# Editing an antibody against SoxY

The target is the thiosulfate oxidation carrier protein SoxY from Algicella marina.

Target sequence: MHLRRRTFFVTGLSATAMLTLLPEASAKQIADAIDNFTGGAQLSEGGVDLAIDSIAENGFTVPVEVFADNAVSIAIFADDNPDAEVVVFTFGQFAGKRRASTRMRLARSQNVIAIAQMADGTYRSTAKKVAVIIGGCGA

Starting antibody Fv, numbered sequentially along each chain: VH: QVQLQQSGPELVRPGVSVKISCKGSGYTFTDYDTHWVKQSHAESLEWIGVIDPGVDLTNYNQKFKDKATMTVDISSSTAYLELARLTSEDSAIYYCARSRRHSFYLDYWGQGTLVTVSS VL: DIVMTQTPKFLLVSAGDKVTITCKASQSIWSFLTWYQQKPGQSPKLLIYYADNRYAGVPDRFTGSGYGTDFTFTISTVQAEDLAVYFCQQEYSDHLTFGGGTKVEIK

Modelled complex:
Amino acid sequence: MHLRRRTFFVTGLSATAMLTLLPEASAKQIADAIDNFTGGAQLSEGGVDLAIDSIAENGFTVPVEVFADNAVSIAIFADDNPDAEVVVFTFGQFAGKRRASTRMRLARSQNVIAIAQMADGTYRSTAKKVAVIIGGCGA
Amino acid sequence: QVQLQQSGPELVRPGVSVKISCKGSGYTFTDYDTHWVKQSHAESLEWIGVIDPGVDLTNYNQKFKDKATMTVDISSSTAYLELARLTSEDSAIYYCARSRRHSFYLDYWGQGTLVTVSS
Amino acid sequence: DIVMTQTPKFLLVSAGDKVTITCKASQSIWSFLTWYQQKPGQSPKLLIYYADNRYAGVPDRFTGSGYGTDFTFTISTVQAEDLAVYFCQQEYSDHLTFGGGTKVEIK
């Protein structure tokens, strides 16, 4: 999936570029992944359910479940993993339930974000903070 | 096609150890976890543990932590289960099975290895 | 450990009957519930994962449903080849547990 641009324009004394700081390296990565999934569409809060425990004892294998009525697809993002690990579920036209389950790797305590692409073309989002005890750092 | 081929049956005396092999083929071994399951009788399945060959990470059922040792040899795509200090209660069929890295449902199983401990 | 209580333990049915098996978890496992079939002399085979998803190649007569603690497995019109022991398994925790099994026999 090709990343789409995010541009912030800050008026002032000089030409402006999008700013990223070291902690924001993961934030830039997640923002780009979200933009790729949504095509830059505005997100509305709610309309997608995210089940994930608030404390994950083993970050290598964290159970997560998402649900959204009338979703075409649902994506799950972790905002502080080393790689852009994006899990995308696409539902068939005749799928009975718009629920999907998986296990995710969480390298450290972070937000997990679910974004649903709805049949009407809108995007819905929710996020939960997860405390991670044993980090799922892969090679 | 995906296949998990286990070593043959073992008939052993109490107190010895046995090492069971499980060779995976038809898939990329390091993309899947290997699980071990004990079947003592037709209606009794017990999970022993899982090994992730990609990072050599193990997670054991506490009941089997002092009984079982799981290892892998990536170069031969083979997982191993060693059972120590065998007693008659260890007599069972032992299965290997795989799951994808992001799930713990077991989509393919080996044919099973019968272990019989007789005095 | 999450205890999986499976009922009934035994069913004797005629070909064409509907079979219903239940599995109850000692705590919520969301939809992290799997069903296996083990025919005589064979290894278990995966039928249903994440409560209601049929694995590839599994006939339509096999269905699963449920969420949380209460799960149901159904064979809509049982066939002679469905003689087997059926197991549920939870994968919510990273210490997997199985139900006690349900033996289905065809008269």

All structures and binding effects described here come from modelling and are not experimental results.

## The loops around target R103

The first mutant combines H to T at heavy-chain position 102 with N to D at light-chain position 53, and is predicted to be advantageous. In CDR-H3, threonine keeps the backbone hydrogen bonds to target T102 and R103 but loses the histidine side chain's bond to the R103 backbone. In CDR-L2, where asparagine had no steady partner, aspartate forms a salt bridge with target K97, and light-chain D52 now also touches that lysine. Either edit could explain the gain, and both enter the current lead.

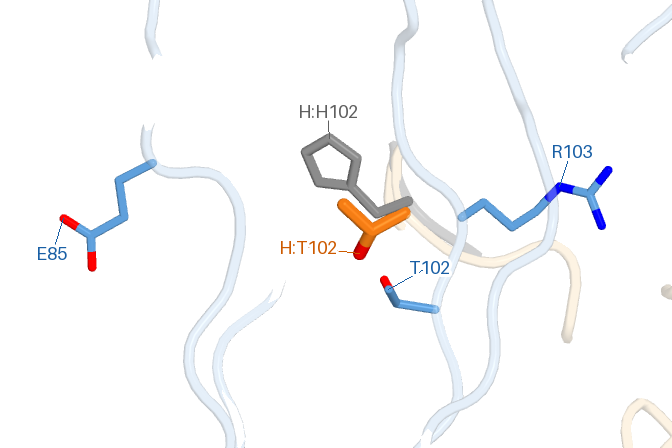
Heavy-chain H to T at position 102 near target E85, T102 and R103, with the old side chain gray, the new one orange and target residues blue. These views use one predicted model apiece and draw its polar contacts as dashes; the text counts only contacts that most of the models share.

Pairing S to P at heavy-chain position 103 with F to Y at light-chain position 32 is predicted to be severely damaging. In the current lead, the serine only grazes target R103, while the CDR-L1 phenylalanine rests against target P63, S101 and T102. The mutant has no reliable pose to inspect. Proline could distort CDR-H3, or the tyrosine hydroxyl could crowd a snug site.

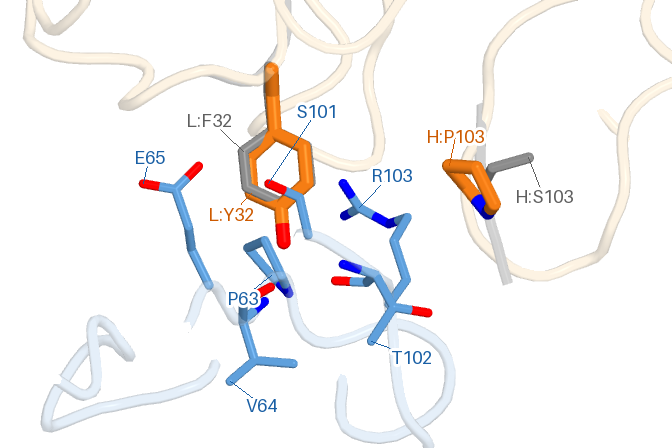
Heavy-chain S to P at 103 and light-chain F to Y at 32, overlaid on the earlier pose near target P63, S101, T102 and R103.

S to Y at light-chain position 93, in CDR-L3, is predicted to destabilize the complex. Both side chains merely brush target R103, so the large ring gains no useful contact. The contacts do not explain the loss, and the serine stays.

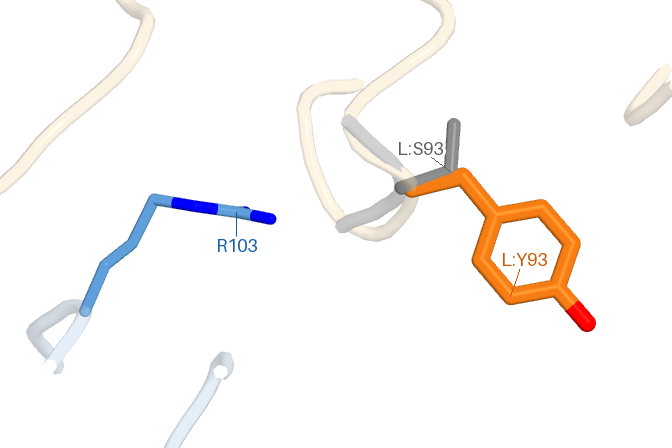
Light-chain S to Y at position 93, beside target R103.

## The heavy chain at target F60 and T61

L to Y at heavy-chain position 57, in CDR-H2, is predicted to stabilize the complex. Leucine lies against F60 in a target loop. Tyrosine keeps that packing and adds a hydrogen bond to target N58. A ring with a polar tip seems well suited to this pair of aromatic and polar neighbours, and the edit joins the current lead.

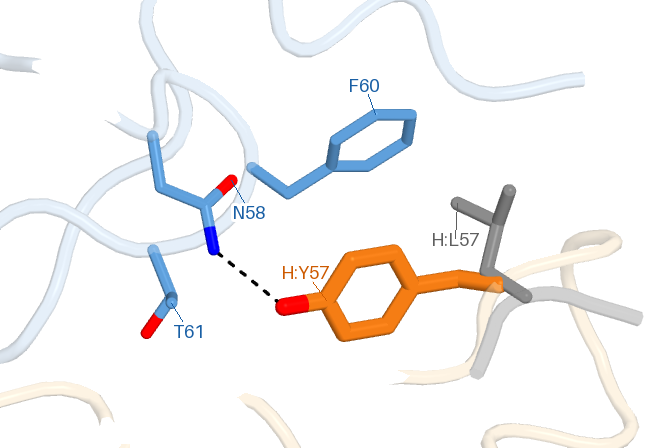
Heavy-chain L to Y at position 57 near target N58, F60 and T61, with the old binder overlaid on the new pose.

Two heavy-chain edits, T to K at position 102 and F to Y at position 104, are together predicted to be tolerated, with no real change. Lysine preserves the backbone bond to target R103, leans on target L19 and forms a salt bridge with target E85. Tyrosine covers target T61 and R103 just as phenylalanine does. The extra contacts bring no net gain, perhaps because fixing a flexible, hydrated lysine in place has its own cost. Neither edit is kept.

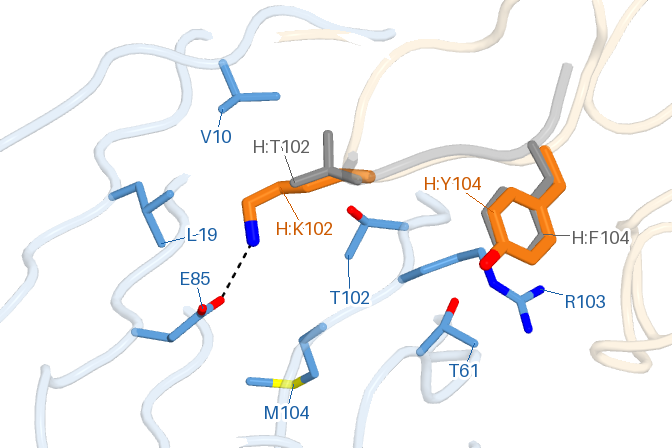
Heavy-chain T to K at 102 and F to Y at 104, with target L19, T61, E85 and R103.

## The light chain across the target strands

S to G at light-chain position 31, together with F to W at light-chain position 32, is predicted to destabilize the complex sharply. Serine hydrogen bonds to target E65 and S101, whereas glycine hardly reaches E65. Tryptophan retains the phenylalanine's contacts and extends to target R103, while light-chain W30 gains target V64 and loses target D53. The missing hydrogen bonds are a plausible cause, though the larger ring may share the blame.

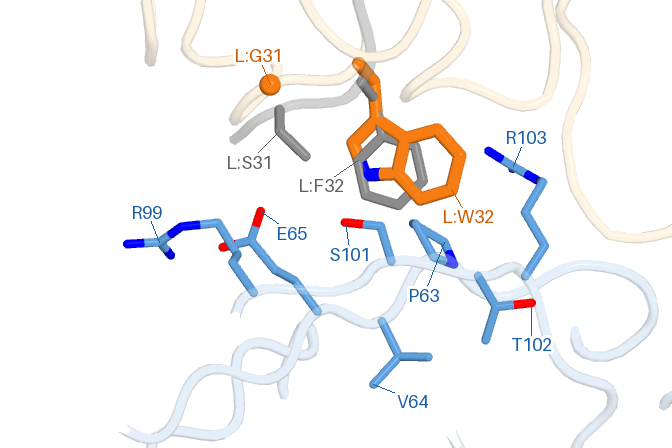
Light-chain S to G at 31 and F to W at 32, with target P63, E65, S101, T102 and R103.

For D to T at light-chain position 53, the predicted effect is neutral. Threonine has no steady target contact, and in the current lead neither does aspartate. Its earlier salt bridge to target K97 therefore looks dispensable. With nothing gained, aspartate remains.

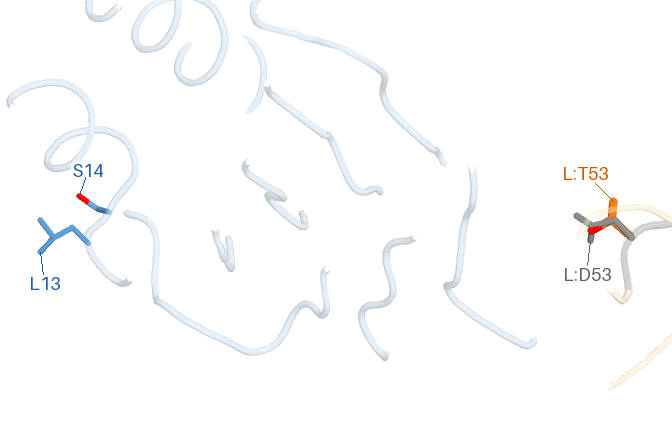
Light-chain D to T at position 53, with target L13 and S14.

The light-chain pair of W to F at position 30 and Y to K at position 92 is predicted to be tolerated, about level with the current lead. Tryptophan spans target A51, I52, D53, P63 and E65, while phenylalanine covers only A51 and I52. Lysine still lies against P63 and replaces tyrosine's hydrogen bond to target D53 with a salt bridge, but the backbone bond to R103 disappears. The charge pairing may offset the lost contacts. Neither edit carries forward.

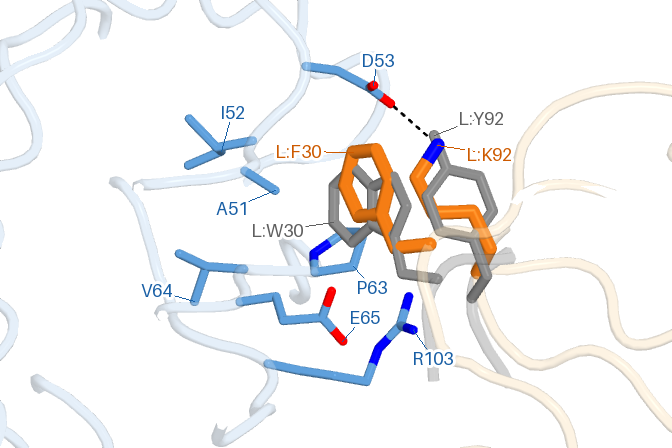
Light-chain W to F at 30 and Y to K at 92, with target A51, I52, D53, P63, E65 and R103.

## CDR-H2 and CDR-H3

Changing Y to N at heavy-chain position 57 is predicted to be damaging. Asparagine loses the hydrogen bond to target N58 and makes only glancing contact with F60. With leucine also behind tyrosine, the likely lesson is that this site needs both a packing surface and a polar group with enough reach.

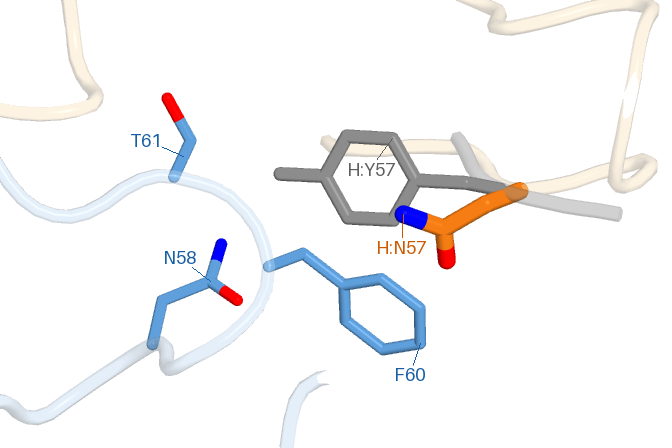
Heavy-chain Y to N at position 57, with target N58, F60 and T61.

S to E at heavy-chain position 103 is predicted to be highly damaging. Where serine only grazes target R103, glutamate makes a hydrogen bond to target T102, and light-chain D94 gains packing on target N58. However, heavy-chain T102 loses its backbone-to-backbone bond with target R103. Fitting the long, charged side chain probably disturbs this pairing, which suggests that a residue with little contact can still support an important neighbour.

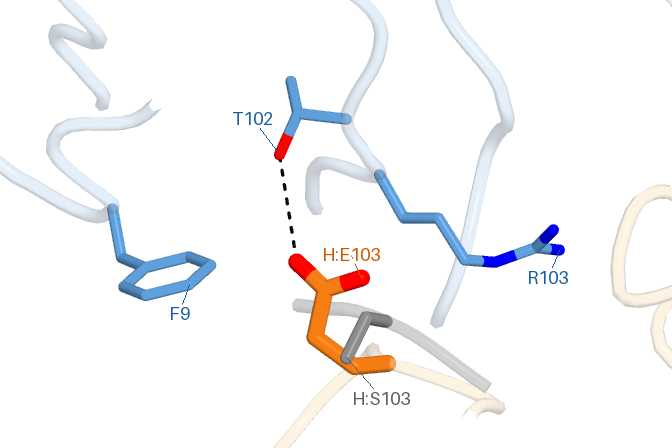
Heavy-chain S to E at position 103, with target F9, T102 and R103.

## The aromatic side chains

On its own, F to W at light-chain position 32 is predicted to destabilize the complex. Tryptophan keeps target P63, S101 and T102 and adds R103, while light-chain W30 picks up target V64. More contact does not mean a better fit here, possibly because the larger ring crowds the site. The loss is smaller than when glycine at position 31 accompanies it, which points to a separate contribution from light-chain S31.

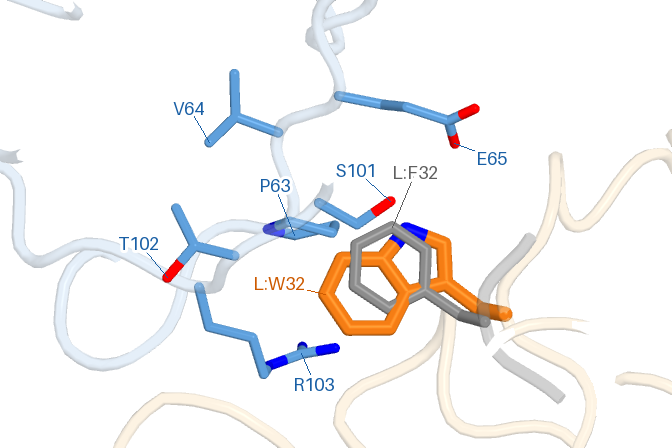
Light-chain F to W at position 32, with target P63, V64, S101, T102 and R103.

A mutant with F to L at heavy-chain position 104 and W to R at light-chain position 30 is predicted to be tolerated, with little net change. Leucine holds target R103 but lets go of T61. Arginine keeps target A51 and E65, gives up I52 and P63, and forms a salt bridge with target D53. The pose shifts, and light-chain F32 loses target T102. Pairing with that aspartate may again compensate for reduced packing, but the current lead stands.

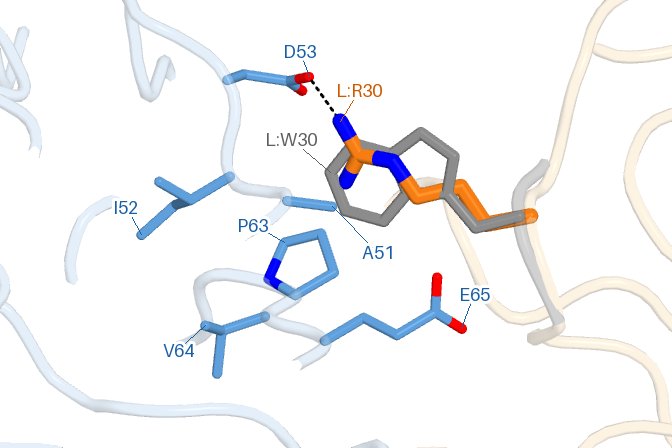
Light-chain W to R at position 30, with target A51, I52, D53, P63 and E65.

Combining W to F at position 30 with F to M at position 32, both light-chain edits, is predicted to be damaging. The smaller ring at 30 touches only target A51 and E65. Methionine keeps target P63 but loses S101 and T102. Since phenylalanine at 30 is tolerated in another pairing, methionine is the likelier cause, although neither edit is tested alone.

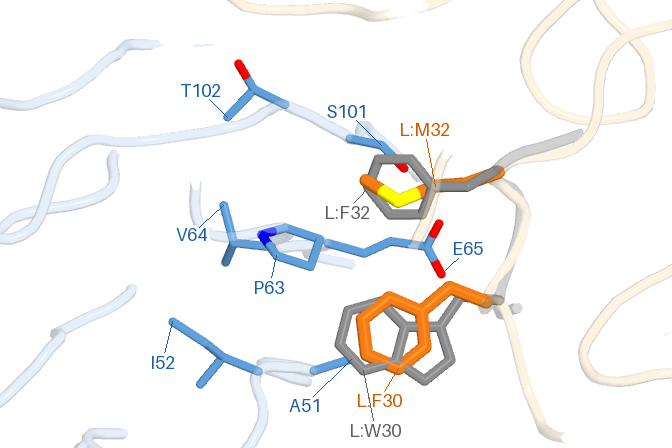
Light-chain W to F at 30 and F to M at 32, with target A51, P63, E65, S101 and T102.

Y to E at light-chain position 50 plus D to A at light-chain position 53 is predicted to destabilize the complex. Tyrosine sits against target S101, whereas glutamate only skims S101 and K97. Light-chain S31 also loses its hydrogen bond to S101, while light-chain W30 gains target V64. Position 53 has no steady contact either way and accepts threonine, so losing the tyrosine is the more probable cause.

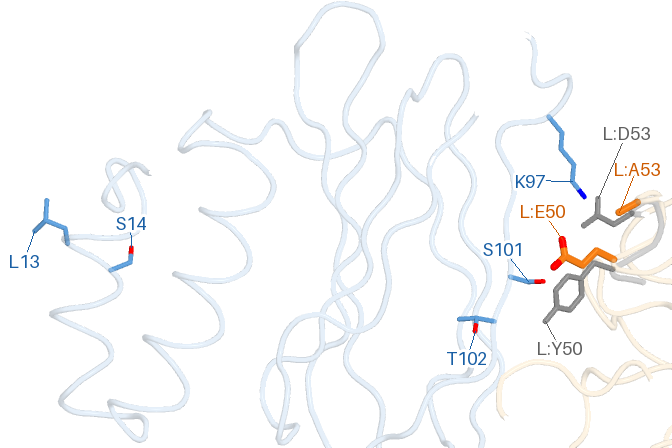
Light-chain Y to E at 50 and D to A at 53, with target K97, S101 and T102.

## What SoxY wants from a binder

The best design carries H to T at heavy-chain position 102, L to Y at heavy-chain position 57 and N to D at light-chain position 53. It has a confidently modelled interface and is predicted to be strongly advantageous over the start.

Final sequence: VH: QVQLQQSGPELVRPGVSVKISCKGSGYTFTDYDTHWVKQSHAESLEWIGVIDPGVDYTNYNQKFKDKATMTVDISSSTAYLELARLTSEDSAIYYCARSRRTSFYLDYWGQGTLVTVSS VL: DIVMTQTPKFLLVSAGDKVTITCKASQSIWSFLTWYQQKPGQSPKLLIYYADDRYAGVPDRFTGSGYGTDFTFTISTVQAEDLAVYFCQQEYSDHLTFGGGTKVEIK

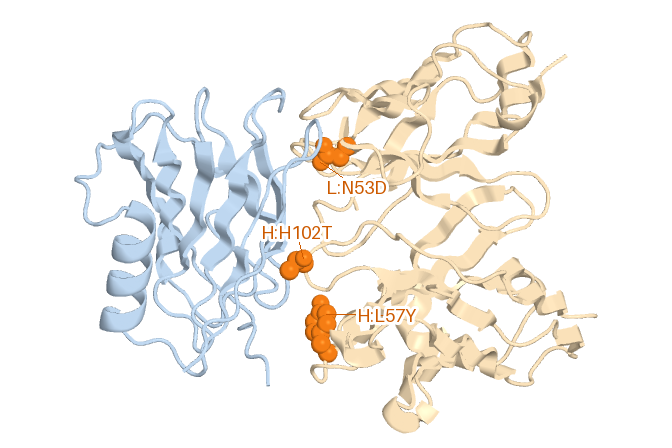
The final complex, with the target pale blue, the binder pale orange and side chains that differ from the start as orange spheres.

On the heavy chain, the predictions favor tyrosine at 57, covering target F60 and bonding to N58. They also favor an intact backbone pairing between position 102 and target R103, with a small serine at 103 and a hydrophobic side chain such as phenylalanine at 104.

On the light chain, they favor S31 bonding to target E65 and S101, F32 against target P63, S101 and T102, and probably the ring of Y50 on S101. Positions 30 and 92 work as aromatics, though paired edits suggest that either can offer a positive charge to target D53. Light-chain Y67, E91 and D94 supply further hydrogen bonds but are untested.

The predictions argue against glutamate at heavy-chain 103, asparagine at heavy-chain 57, tryptophan at light-chain 32 and tyrosine at light-chain 93. Proline at heavy-chain 103, and glycine at light-chain 31, tyrosine or methionine at 32 and glutamate at 50, are suspect from paired edits only. Overall, they favor adding a contact while preserving the existing packing and backbone bonds.